Engineer: The target is the uncharacterized protein Cbei_0205 from Clostridium beijerinckii.

Target sequence: MDRFNCILNDTEYIYYLKRNKKFEKDRKFCKHNLKHFLDVARIAQLINLEESLGFNKEIIYTTAILHDIGKSLQYENGTPHEISSWEISKEILHNYRYNEEEIEIIKQGILGHRDKKSENFAQLMYRADKLSRLCISCKSIDECNWGDEKKNFKIYY

Starting minibinder: LDEAAARLVGGGEEELLRAAREFDREVTRYDDNDFFFDGFSEDEALNARLEEALPLMVEFRRLERKYRRSGGDRRYLEAMAATLVEAERIVAQ

Predicted complex (target, then binder):
């Protein structure tokens, strides 16, 4: 977990984390902040353990904190946030000595976290992201344009 | 090259990086409102200056990567020092 914690203190990571907060200041829907990212990480690790999937804990947590880090660029210029999140992440991952095999897994998790047809590690991240949603307490649920398949009304983790 | 930046370069790479790490902790600290509670009034003017300085420290880290990849090209070291001085001056206003 040392590399994961180094990313949380990385100047470029914190810059994009604060940009998400800035662009989401008045957002009435789900926000993309560190609380959300850590919820995704913990849910993914619980599934990983309960289903004996055998993924590395640090890789799960690293992917979770990076998967939506590029959301501010989607608000700003329309670039899909999984693409921007990957572009931000690749230099950070090299800087903290993730190897090429680890980087490829994290890449697939970031790029595939929105795709229900994703497989393996990306499917784990998709499931965890969906299960992190707190639609049971959402004040804006009546205005939410998501289909029921994307919402989560129960707490499983 | 700014005189303050020249002094940082003259103090060596280790001194420049130590100064940057100390300053970096100040500009990257979390706001208490994100995780705990609205614990006290923060100096809003200082927070604005820290936010203004943060992109410069991102540039400092990008220059540091280029410096290392170049095998220690002094032009990057000078740019790093100039960037740190600018960021420090913004916060000190």
């Amino acid at each position: 977990m040392d590399r994961f914690n180094c990313i949380l203190n990385d100047t470029e990571y914190i810059y994009y984390l604060k940009r998400n907060k800035k662009f989401e200041k008045d957002r009435k829907f789900c926000k993309h902040n560190l609380k959300h990212f850590l919820d995704v990480a913990r849910i993914a690790q619980l599934i990983n353990l309960e289903e004996s999937l055998g993924f590395n804990k640090e890789i799960i947590y690293t992917t979770a904190i990076l998967h939506d880090i590029g959301k501010s660029l989607q608000y700003e210029n329309g670039t899909p946030h999984e693409i921007s999140s990957w572009e931000i992440s690749k230099e950070i991952l090299h800087n903290y000595r993730y190897n090429e095999e680890e980087i490829e897994i994290i890449k697939q998790g970031i790029l595939g976290h929105r795709d229900k047809k994703s497989e393996n590690f990306a499917q784990l991240m998709y499931r965890a992201d969906k299960l992190s949603r707190l639609c049971i307490s959402c004040k804006s649920i009546d205005e939410c344009n998501w289909g029921d398949e994307k919402k989560n009304f129960k707490i499983y983790y | 090259l700014d005189e303050a930046a020249a002094r940082l370069v003259g103090g060596g790479e280790e001194e420049l990086l130590r100064a940057a790490r100390e300053f970096d902790r100040e500009v990257t600290r979390y706001d208490d409102n994100d995780f705990f509670f609205d614990g006290f009034s923060e100096d809003e003017a200082l927070n604005a200056r820290l936010e203004e300085a943060l992109p410069l420290m991102v540039e400092f880290r990008r220059l540091e990567r280029k410096y290392r990849r170049s095998g220690g090209d002094r032009r990057y070291l000078e740019a790093m020092a100039a960037t740190l001085v600018e960021a420090e001056r913004i916060v000190a206003q």

Analyst: The structures and binding effects discussed here are all inferred by computation, and none is measured.

Engineer: The first trial makes the swaps D32R and P55A in the binder. What happens?

Analyst: Predicted binding is stronger, and this becomes the baseline, the design that further swaps build on. On the binder's second helix, Asp32 has no lasting contact, whereas Arg32 hydrogen-bonds to target Asn9. On its third helix, Ala55 rests against target Tyr15 as proline does. Arginine offers reach and alanine generally suits a helix better, so either could contribute.

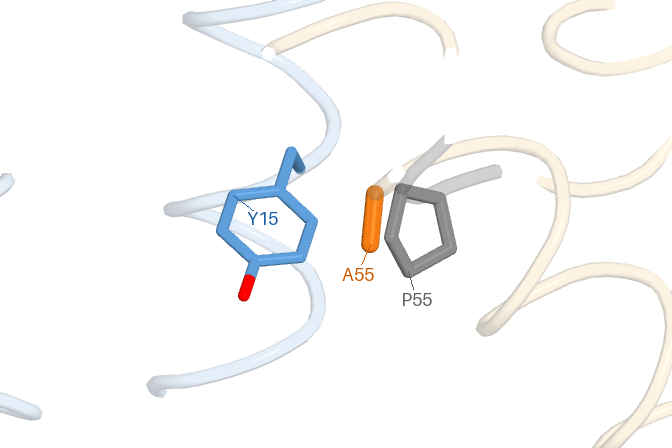
P55A beside target Tyr15, with the old side chain in gray, the new in orange and target residues in blue. Each close-up shows one of several predicted models, with close polar atoms joined by dashes; a bond that most other predictions lack is treated as absent in the text.

Engineer: What about R32M, E51D and M57Y?

Analyst: The modelled interaction is about as strong as before, so the baseline stays. Binder Met32 trades the hydrogen bond to target Asn9 for nonpolar contact with Ile14. On the binder's third helix, the shorter Asp51 shifts a salt bridge from target Lys22 to Lys18, and Tyr57 lies against target Thr11, which methionine only grazes. The binder also shifts, and the gains and losses may cancel.

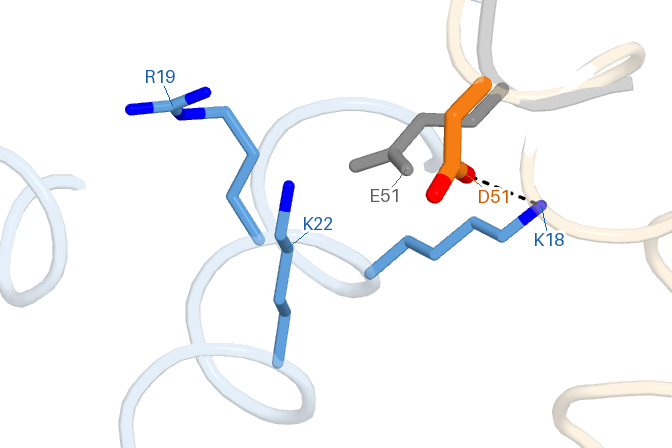
E51D with target Lys18, Arg19 and Lys22.

Engineer: How do D24Y, D34Q and F35D fare?

Analyst: They are expected to hurt badly and are dropped. In the baseline's second helix, Asp24 hydrogen-bonds to target Thr11, Asp34 pairs with target Lys21, and Phe35 covers target Leu17 and Lys18. The variant cannot be placed reliably, so its contacts are unknown. Enlarging a small polar partner, removing a charge pair and charging a hydrophobic contact are all plausible costs.

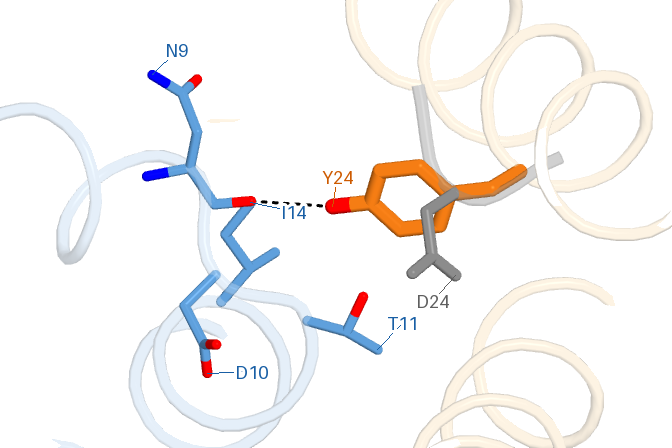
D24Y with target Asn9, Asp10, Thr11 and Ile14.

Engineer: And T28W, V58N and R61K?

Analyst: Predicted binding is far weaker, so the baseline holds. Before the swaps, binder Thr28 on the second helix touches target Ile14. On the third, Val58 meets target Glu12 and Tyr15, and Arg61 also meets that glutamate. No dependable arrangement emerges afterward. Tryptophan may be too bulky or asparagine too polar, but the effects cannot be separated.

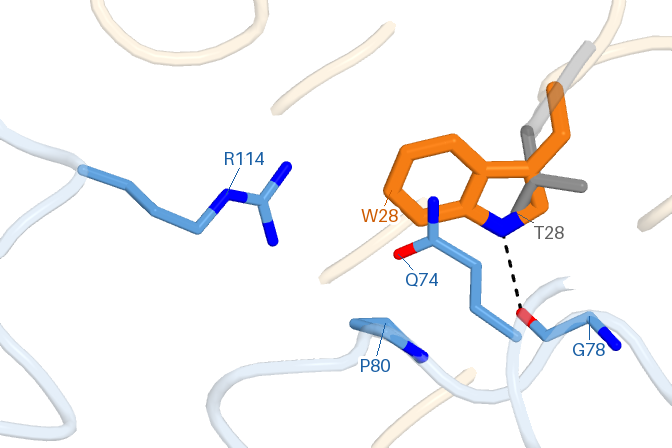
T28W, with the old binder laid onto the new pose, near target Gln74, Gly78, Pro80 and Arg114.

Engineer: What does F35L do together with E51D?

Analyst: Predicted binding is essentially unchanged, and neither is kept. Binder Leu35 retains phenylalanine's contact with target Leu17 and exchanges target Lys18 for Leu34, suggesting that a smaller hydrophobic side chain can serve here. Binder Asp51 again pairs with target Lys18 in place of Lys22.

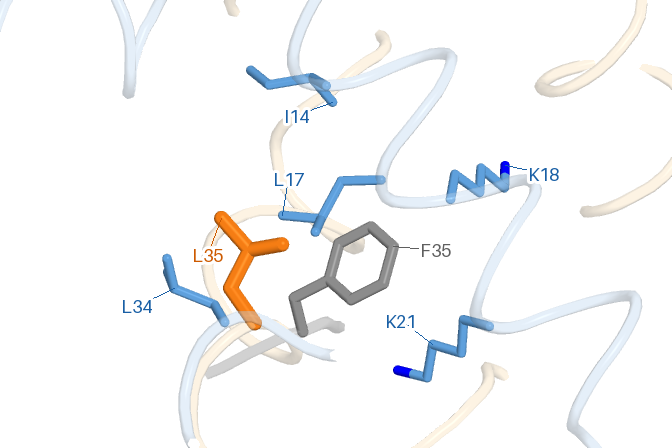
F35L among target Ile14, Leu17, Lys18, Lys21 and Leu34.

Engineer: What comes of D31N and E44L?

Analyst: The modelled interaction gets much stronger, and both join the baseline. On the binder's second helix, Asn31 replaces aspartate's salt bridge to target Lys18 with a hydrogen bond. Nearby, binder Thr28 gains a hydrogen bond to target Thr11, and binder Arg32 settles against target Asn9 and Ile14. Position 44, on the binder's third helix, has no persistent contact either way. The second helix may sit better, but the contacts don't establish which swap is responsible.

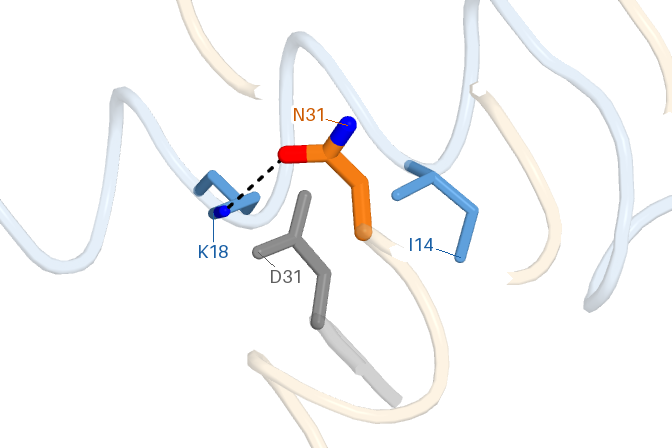
D31N with target Ile14 and Lys18.

Engineer: From there, what about L54Y and A55M?

Analyst: That design is expected to be a far weaker binder and is set aside. In the baseline's third helix, Leu54 nestles against target Ile14 and Tyr15, and Ala55 meets the same tyrosine. Both replacements are larger and may crowd this patch, though there is no trustworthy pose to confirm it.

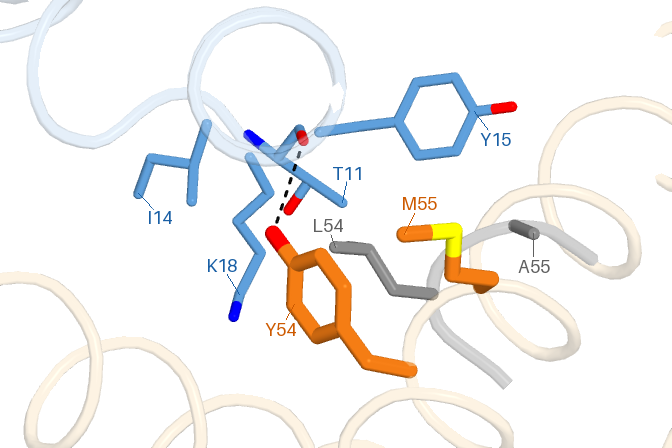
L54Y and A55M with target Thr11, Ile14, Tyr15 and Lys18.

Engineer: Suppose the swaps are T28K and L54Q.

Analyst: Predicted binding is much weaker, and neither carries forward. Binder Thr28 hydrogen-bonds to target Thr11, a role that a long, charged lysine may fill poorly. Glutamine puts a polar group where binder Leu54 makes hydrophobic contact with target Ile14 and Tyr15. Both explanations rest on the old contacts, since the new placement is uncertain.

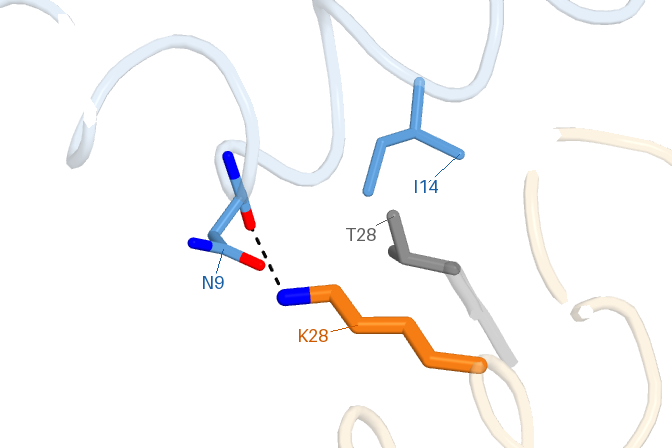
T28K near target Asn9 and Ile14, with the old binder superimposed on the new pose.

Engineer: How about R32D, E51D and K66A?

Analyst: The modelled interaction gets far weaker, leaving the baseline in place. Binder Asp32 loses arginine's contacts with target Asn9 and Ile14, and binder Thr28 lets go of target Thr11. Binder Asp51 keeps the salt bridge to target Lys18 but not Lys22, while binder position 66 has no stable contact before or after. Since E51D also appears in neutral trials, R32D is the likelier cause, though it isn't isolated.

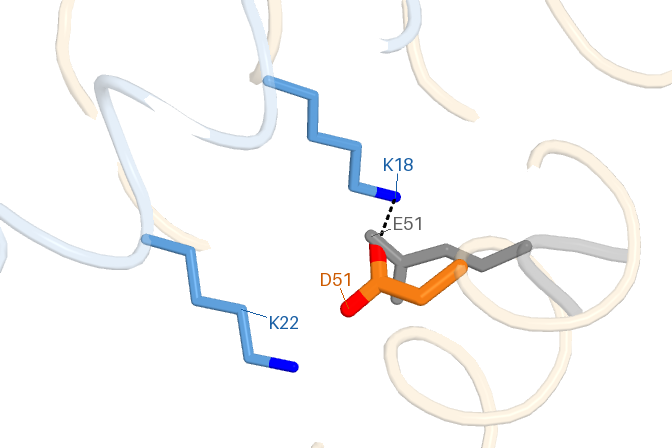
E51D with target Lys18 and Lys22.

Engineer: What follows from E51W, L54I and V58F?

Analyst: They are expected to hurt greatly and are not kept. Binder Glu51 bridges to target Lys18 and Lys22, which tryptophan cannot do. Binder Leu54 and Val58 both adjoin target Tyr15, where different branching or an added ring may fit poorly. The new complex is too uncertain to tell.

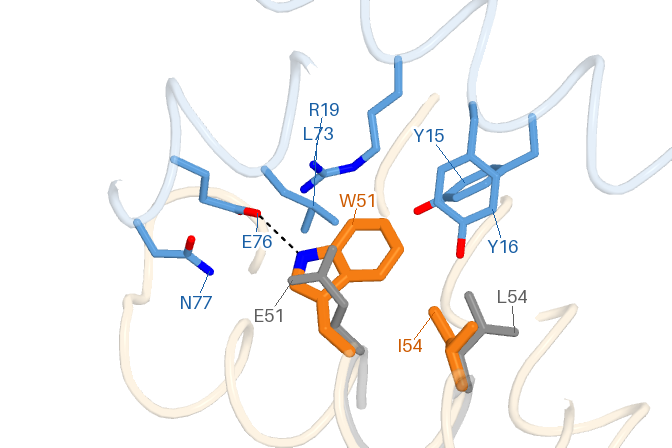
E51W and L54I, with the old binder overlaid on the new pose, near target Tyr15, Tyr16, Arg19, Leu73, Glu76 and Asn77.

Engineer: And E51D paired with R61E?

Analyst: Predicted binding is weaker, so the baseline stands. Binder Arg61 forms a salt bridge with target Asp10, hydrogen-bonds to Thr11 and lies along Glu12. Glutamate still touches that threonine but loses both polar links and brings negative charge close to target Glu12. Binder Asp51 keeps both lysine salt bridges, so the charge reversal is the more probable cause.

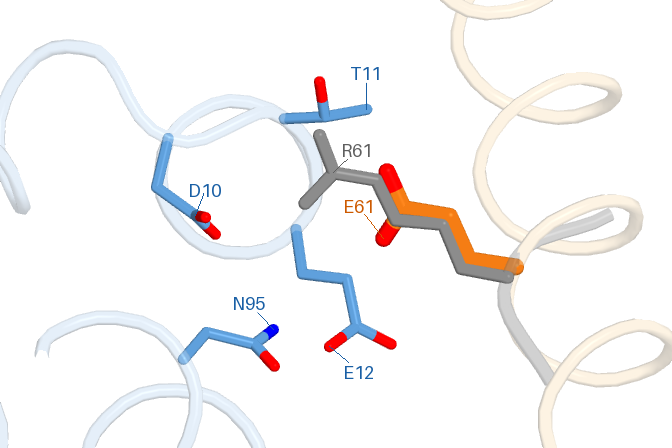
R61E with target Asp10, Thr11, Glu12 and Asn95.

Engineer: What is the result of N31E and V58R?

Analyst: This is expected to be a much weaker binder, and it is dropped. Binder Asn31 hydrogen-bonds to target Lys18, and binder Val58 fits against target Thr11, Glu12 and Tyr15. The new charges look complementary to those sites, yet no reliable pose results. The longer side chains may lack room.

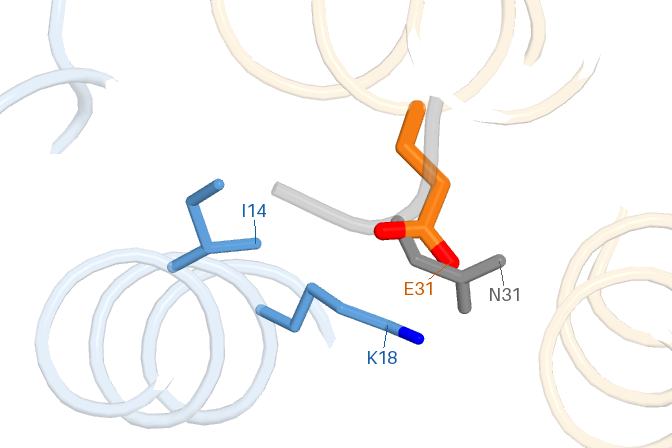
N31E beside target Ile14 and Lys18, with the old binder aligned to the new pose.

Engineer: How does the trial with D34L, F35L and E42K turn out?

Analyst: The swaps are expected to help, and all three enter the baseline. Binder Leu34 gives up aspartate's salt bridge to target Lys18 and merely brushes it. Binder Leu35 keeps phenylalanine's contacts with target Leu17, Lys18 and Lys21, and its backbone now hydrogen-bonds to Lys21. Binder Phe36 gains contact with target Leu17, while position 42, in a binder loop, makes no consistent contact either way. A closer fit around target Leu17 may explain the gain, but no single swap can be credited.

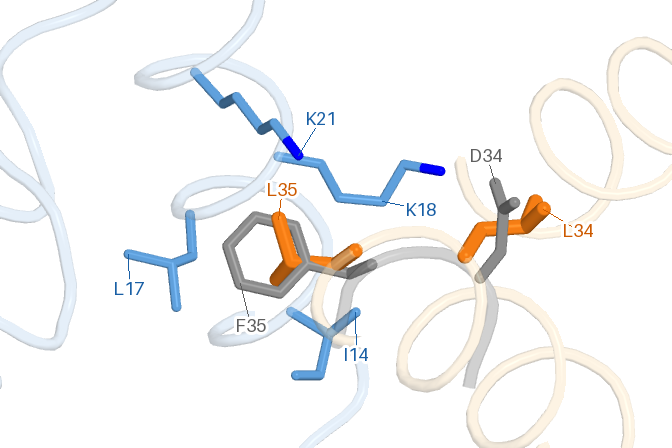
F35L and D34L with target Ile14, Leu17, Lys18 and Lys21.

Engineer: What about T28A and R32D?

Analyst: The modelled interaction gets much weaker, so neither stays. Binder Ala28 lacks the hydroxyl for bonding to target Thr11 and only skims Asn9 and Ile14. Binder Asp32 loses arginine's hold on those last two residues. The binder shifts, and its Leu35 leaves target Leu17 and Lys18, suggesting that the original pair helps position the second helix.

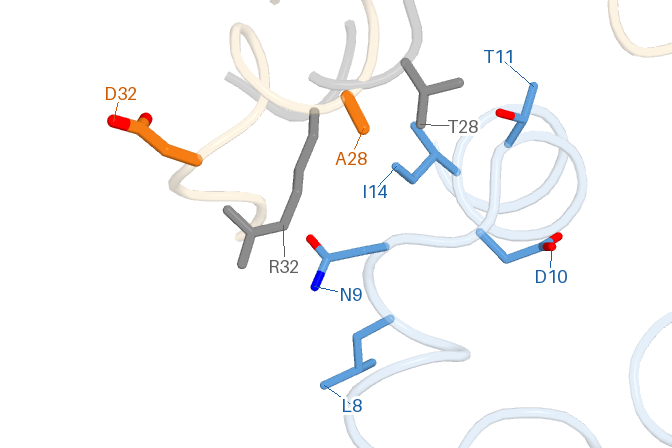
T28A and R32D with target Leu8, Asn9, Asp10, Thr11 and Ile14.

Engineer: And R32H, L35Y and F36M?

Analyst: Predicted binding is about the same, and the baseline is retained. Binder His32 keeps contact with target Ile14 but loses the hydrogen bond to Asn9. Binder Tyr35 preserves leucine's contacts and also reaches target Leu34, hydrogen-bonding to its backbone. Binder Met36 still meets target Leu34 but no longer Leu17. These exchanges appear to balance.

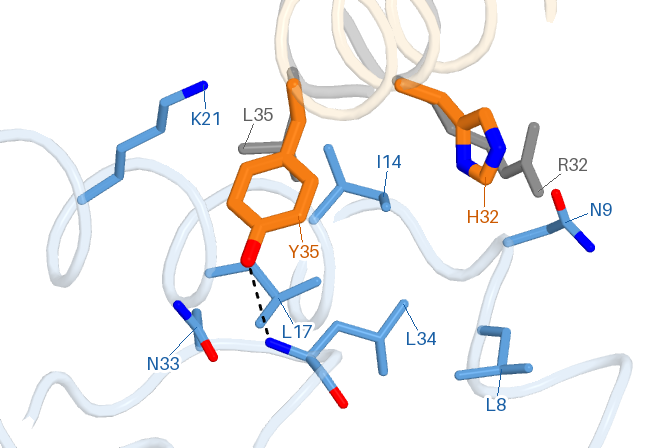
L35Y and R32H with target residues including Asn9, Ile14, Leu17, Lys21 and Leu34.

Engineer: Which design is best overall?

Analyst: The one carrying D31N, D32R, D34L, F35L, E42K, E44L and P55A. Its predicted binding is far stronger than the starting design's, and its interface is modelled with confidence.

Final sequence: LDEAAARLVGGGEEELLRAAREFDREVTRYNRNLLFFDGFSKDLALNARLEEALALMVEFRRLERKYRRSGGDRRYLEAMAATLVEAERIVAQ

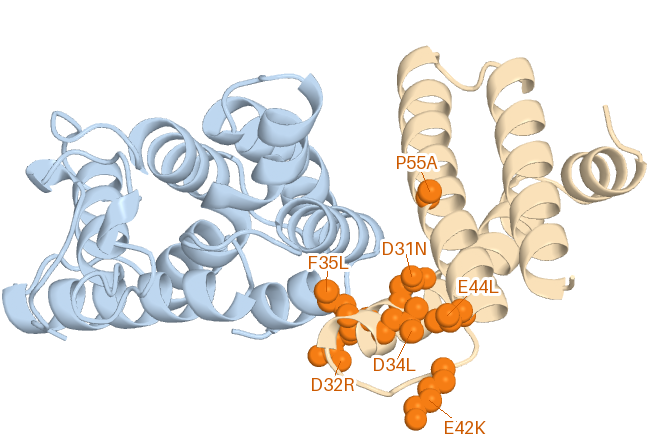
The whole final complex, with the target in pale blue, the binder in pale orange and side chains that differ from the start as orange spheres.

Engineer: So what does this target want from a binder?

Analyst: On the binder's second helix, the predictions favor compact hydrogen-bonding side chains: Asp24 and Thr28 for target Thr11, and Asn31 for target Lys18. Binder position 32 should reach target Asn9 or Ile14, as arginine does, with methionine and histidine tolerated in combination. Binder positions 35 and 36 suit hydrophobic or aromatic side chains facing target Leu17 and Leu34.

On the third helix, they favor modestly sized nonpolar Leu54 and Val58 against target Tyr15, and an acid at 51 near target Lys18. Binder Arg61, Arg65 and Arg69 complement the target's acidic Asp10, Glu12 and Glu91.

They disfavor aspartate at binder positions 32 and 35, glutamate at 61, replacing Thr28, and added bulk or polarity at 54 and 58. Because the swaps come in groups, each preference remains an inference.